Substitutions in a minibinder against the thioesterase YigI

The target is the medium/long-chain acyl-CoA thioesterase YigI from Thermoactinomycetaceae, or possibly one domain of it: MDLIHKLQQVLEQGSDEEKELVRLTLQAIQQRRERQSAYLSGFMGLAGRFVDEDTYEFRVPITSFMMNRAGIVHGGITASLADSTMGSLVNKRLPEGYDAVTSELKINYLKPGVGKELISRARLIHKGSTLVVSQCEITNDRGQKIAFATGTFYIIRMGK

The starting design is an 82-residue minibinder: SSAEDAGLTPEERNARRLRQAKIDLAYVQRFYALLQRIYRNHQRENAGAPGGAKHKAYLEKLLSQVRWLMRQYRRDIRELEQ

The site is almost entirely helical. The target offers the hydrophobic residues L3, I4, L7, L11, V22, L26 and I29, among polar and charged ones such as D2, Q8, E12, D16, K19, R23 and R33. The binder faces them with helices 1 and 2. All structures and binding outcomes here are a model's predictions, and none comes from an experiment. Each trial makes a substitution in the current lead, the best binder design so far.

What happens when L34H puts a histidine in helix 1? The design becomes far less likely to bind, by the model. Binder L34 rests against target Q8, whereas the histidine variant cannot be placed reliably. A polar, rigid ring may be a poor substitute for leucine so near the target's hydrophobic residues.

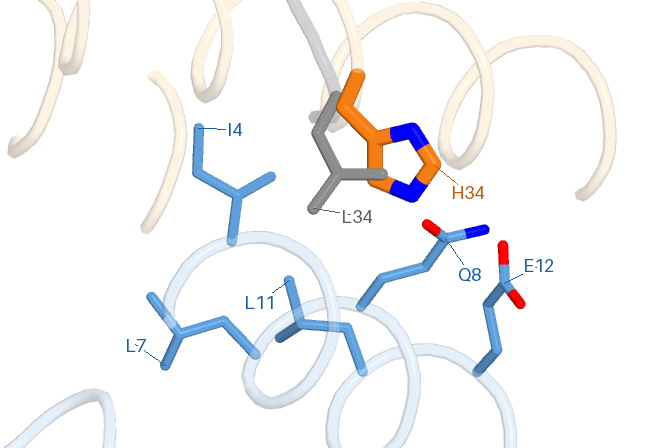
L34H is shown with the old side chain in gray, the new one in orange, and target I4, L7, Q8, L11 and E12 in blue. In every panel, a dashed line is a polar contact in that particular model; the discussion ignores those that don't recur across predictions.

How does I38V, a turn further along, compare? The model rates it less likely to bind. Binder I38 lies against target L11 and E12. Valine is a carbon smaller and may fill that space less well, though the variant's position is too uncertain to confirm this.

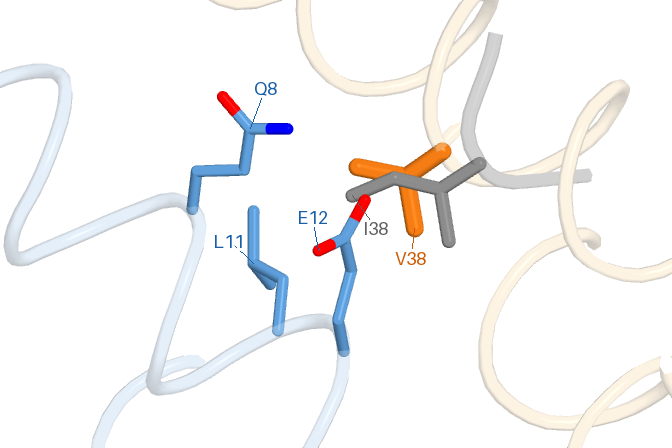
I38V is shown with target Q8, L11 and E12.

What does the charge reversal D76K do in helix 2? Predicted binding becomes far less likely. Binder D76 forms a salt bridge with target R33, and with lysine the model finds no dependable arrangement. Attraction has probably turned into repulsion between positive charges.

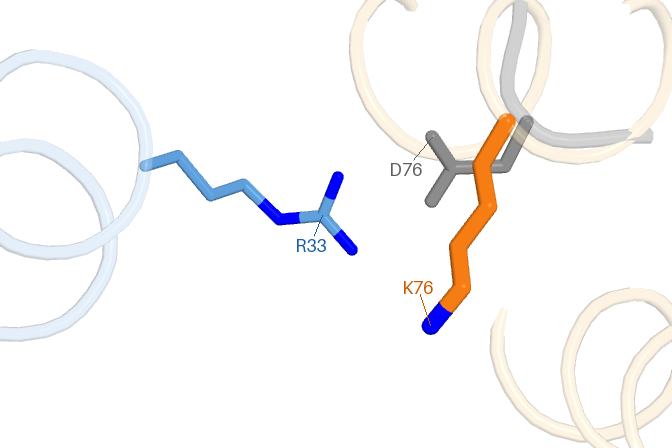
D76K is laid onto the earlier design's pose beside target R33.

How does H55E fare, also in helix 2? It is far less likely to bind, by the model, so the starting design remains the current lead. Binder H55 sits against target K19. Glutamate might seem a natural partner for lysine, but the variant has no trustworthy placement, and the contacts leave the loss unexplained.

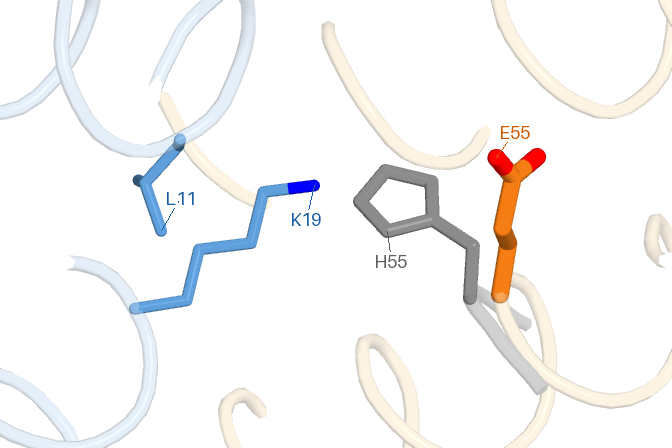
H55E is laid onto the earlier design's pose near target L11 and K19.

What follows from N41R in helix 1? The model finds this design more likely to bind, and it becomes the current lead. Binder N41 has no lasting contact with the target, while arginine just reaches target E12, and binder L34 gains packing against target L7. A longer, positive side chain plausibly suits the nearby glutamate.

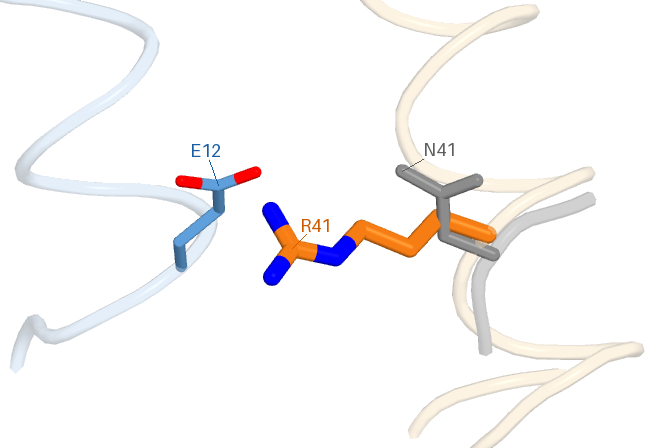
N41R is shown with target E12.

What is the effect of R67Q in helix 2? The predicted chance of binding stays about the same, and R67 is kept. Neither side chain engages the target steadily, which probably explains why the charge matters little.

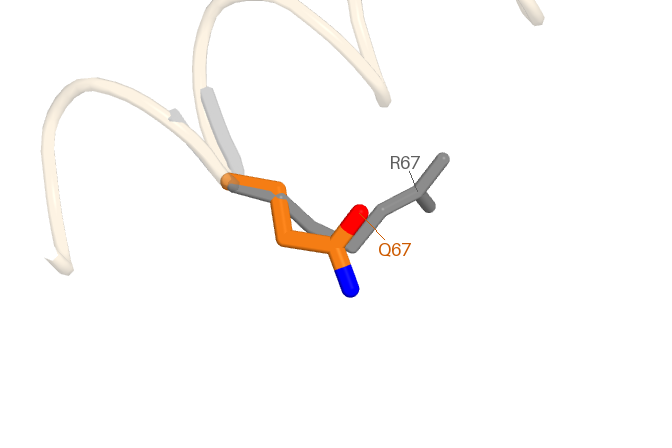
R67Q is shown with no target residue close enough to draw.

What if V28F puts an aromatic ring in helix 1? Binding is more likely, by the model, and F28 joins R41 in the current lead. Valine makes no consistent target contact, while phenylalanine grazes target L26 and I29. Elsewhere, binder F31 and L62 gain packing against target L26, and binder Y73 against target R33. The ring may therefore act partly by seating other side chains.

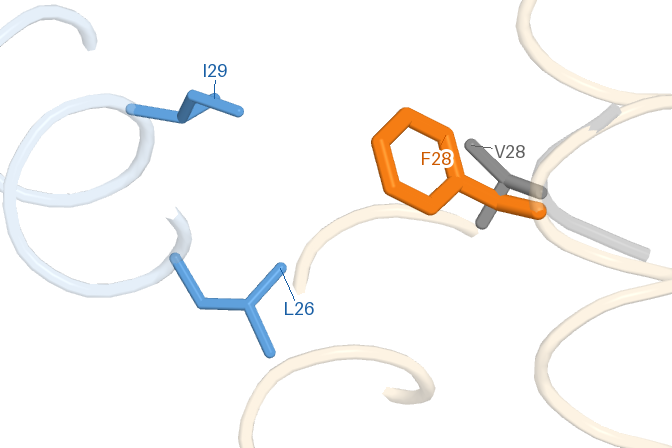
V28F is shown with target L26 and I29.

How does the design respond to R30S in helix 1? It is predicted to be less likely to bind, so R30 stays. The arginine pairs with target D2 and leans on target I4, and serine does neither. Binder Y27 also loses its packing against I4, although binder H55 gains a hydrogen bond to target K19. Uncovering I4 may be an important part of the cost.

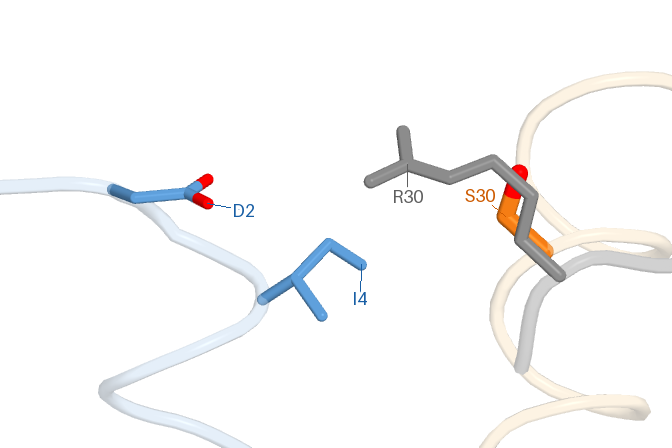
R30S is shown with target D2 and I4.

And F31V, at the next position? The model judges it less likely to bind than the current lead. Binder F31 spans target L7 and L26, whereas valine reaches only L7. The large ring seems to bridge hydrophobic residues that a short branch cannot cover together.

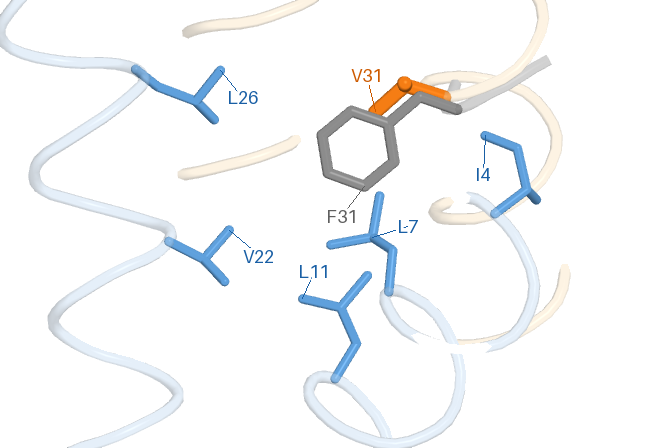
F31V is shown with target I4, L7, L11, V22 and L26.

What comes of Y27F, which removes a hydroxyl from helix 1? The design is more likely to bind in the model, and the current lead now carries F27, F28 and R41. Tyrosine lies against target L3 and I4. Phenylalanine keeps those contacts and adds target L7, suggesting that a wholly nonpolar ring settles better into this hydrophobic patch.

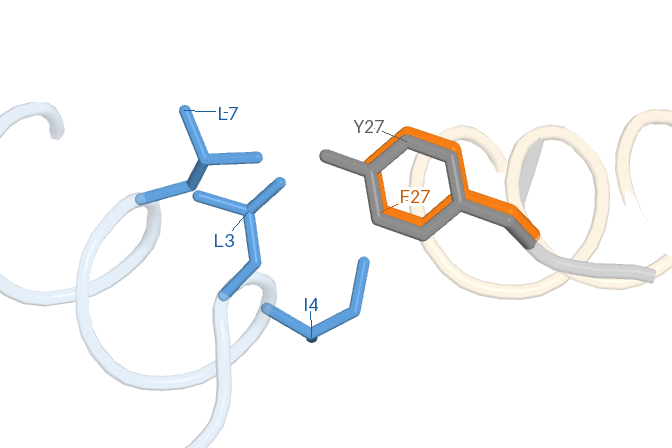
Y27F is shown with target L3, I4 and L7.

Where does H55M, in helix 2, leave the design? It is about as likely to bind, by the model, and is not carried forward. In the current lead, H55 only brushes target L11 and K19, while methionine packs against K19. Taken with H55E, this suggests that the position accepts another neutral residue but tolerates a negative charge poorly.

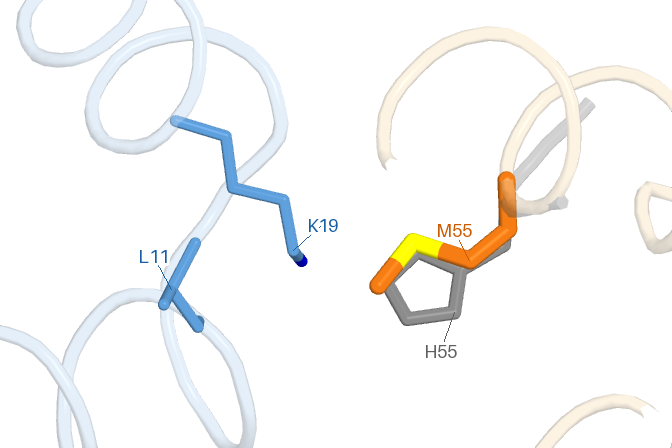
H55M is shown with target L11 and K19.

What does Q65N do by shortening an amide side chain in helix 2? The modelled likelihood of binding hardly moves, and Q65 remains. Glutamine rests on target L26. Asparagine keeps that contact, packs against target Q30, and forms hydrogen bonds to Q30 and the L26 backbone. These bonds may merely replace ones otherwise made with water.

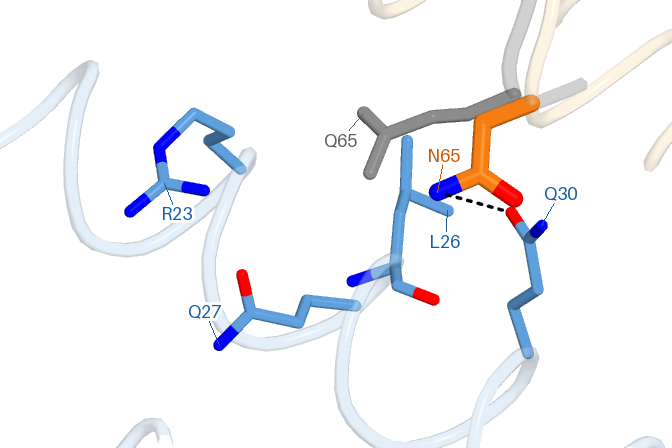
Q65N is shown with target R23, L26, Q27 and Q30.

How does L62Y, in the middle of helix 2, turn out? By the model, it is far less likely to bind. Leucine sits against target R23 and L26. Tyrosine keeps R23 but trades L26 for target L11, V22 and a hydrogen bond to the K19 backbone. Binder F31 gains contact with L11, but binder Y58 loses its packing against L11 and K19 and its own bond to that backbone. The new tyrosine appears to displace Y58.

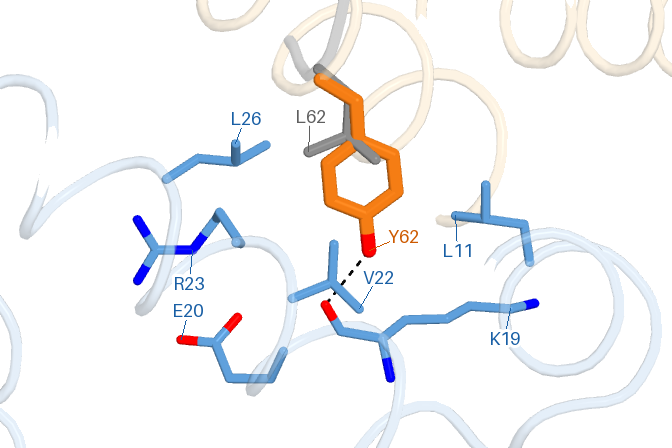
L62Y is shown with target L11, K19, E20, V22, R23 and L26.

What about Q72M, further along helix 2? The model sees binding as roughly equally likely, so the current lead is unchanged. Both side chains lie against target R33. Their similar length probably matters more here than their polarity.

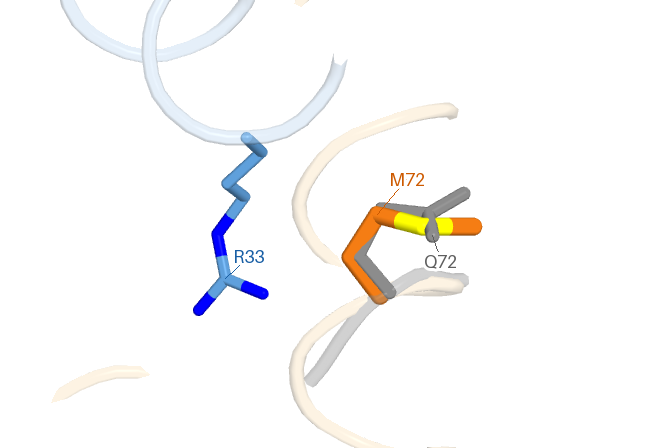
Q72M is shown with target R33.

What happens with L62E, an acidic substitution in helix 2? Predicted binding is less likely, though the drop is smaller than with tyrosine. Glutamate retains leucine's contact with target R23 but loses target L26, and no salt bridge to the arginine appears. Both substitutions point to a preference for a medium-sized hydrophobic residue.

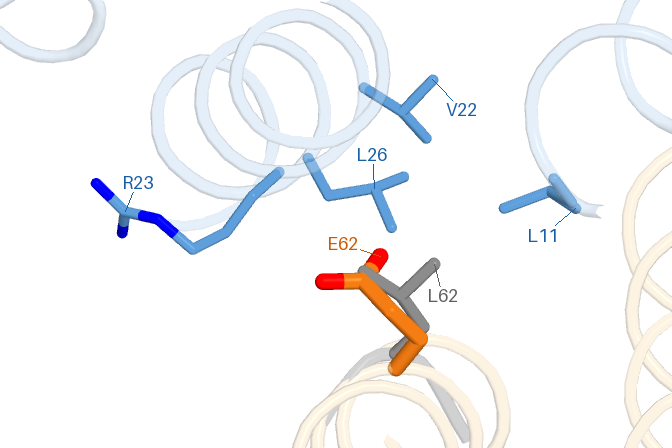
L62E is shown with target L11, V22, R23 and L26.

How does L69D, two turns along, compare with the current lead? It comes out far less likely to bind in the model. Binder L69 packs against target I29, while aspartate only skims target L26, I29 and Q30. The short, charged side chain probably gives up hydrophobic packing and is costly to shield from water.

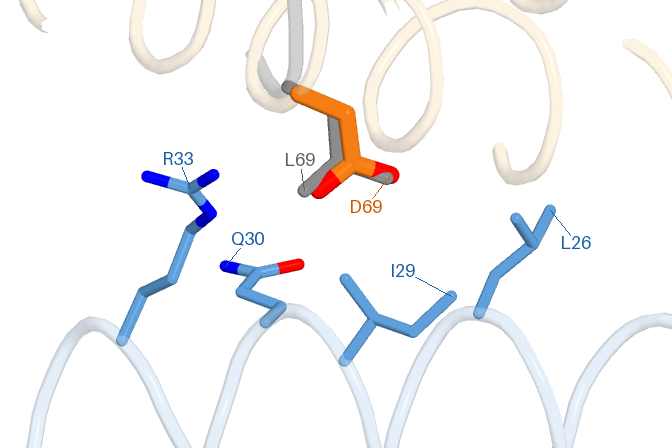
L69D is shown with target L26, I29, Q30 and R33.

What results from K54A, early in helix 2? The design is about as likely to bind as before, by the model, and K54 is retained. Lysine forms a salt bridge with target D16, whereas alanine has no stable target contact. The bridge may be worth little because water screens charges at the edge of an interface.

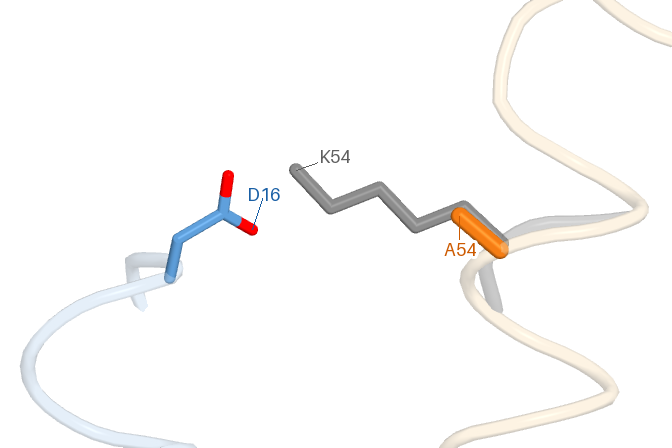
K54A is shown with target D16.

How does R30Q fare in helix 1? The predicted likelihood of binding is essentially unchanged, and the current lead stands. Glutamine gives up arginine's salt bridge with target D2 but still lies against target I4. Since serine loses both and fares worse, the packing appears to matter more than the charge.

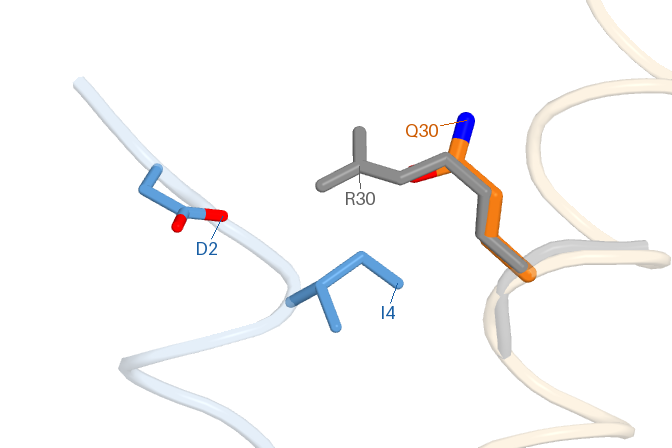
R30Q is shown with target D2 and I4.

The best design in the series carries Y27F, V28F and N41R, and the model rates it far more likely to bind than the start: SSAEDAGLTPEERNARRLRQAKIDLAFFQRFYALLQRIYRRHQRENAGAPGGAKHKAYLEKLLSQVRWLMRQYRRDIRELEQ

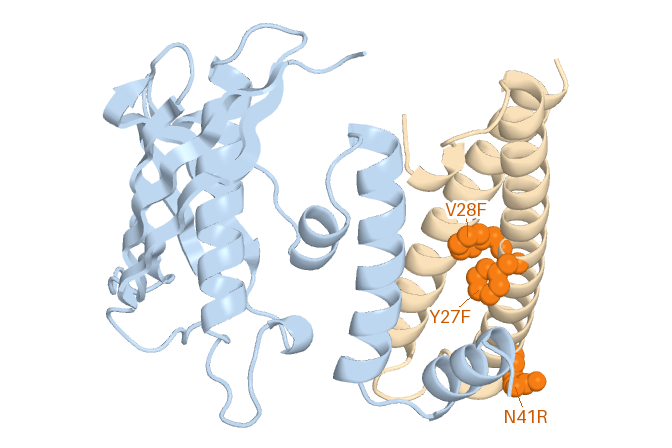
The final complex is shown with the target in pale blue, the binder in pale orange, and the side chains that differ from the start as orange spheres.

Against this target, the predictions favor a closely fitted hydrophobic face. On binder helix 1, that means phenylalanine at 27 over target L3, I4 and L7, at 31 between target L7 and L26, and at 28, where the benefit may be indirect. Binder L34 and I38 continue this face across target L7, Q8, L11 and E12. On helix 2, leucine is favored at 62 against target R23 and L26, and at 69 against target I29, with room left for binder Y58 beside target L11 and K19.

Around this core, the predictions favor aspartate at binder position 76, opposite target R33, and arginine at 41, which forms a salt bridge with target E12 in the final design. Binder position 30 seems to need enough length to cover target I4, while 54, 65, 67 and 72 tolerate the substitutions tried. The model disfavors shrinking binder position 30 to serine or 31 and 38 to valine, as well as histidine at 34, tyrosine at 62, lysine at 76, and acidic side chains at 55, 62 or 69.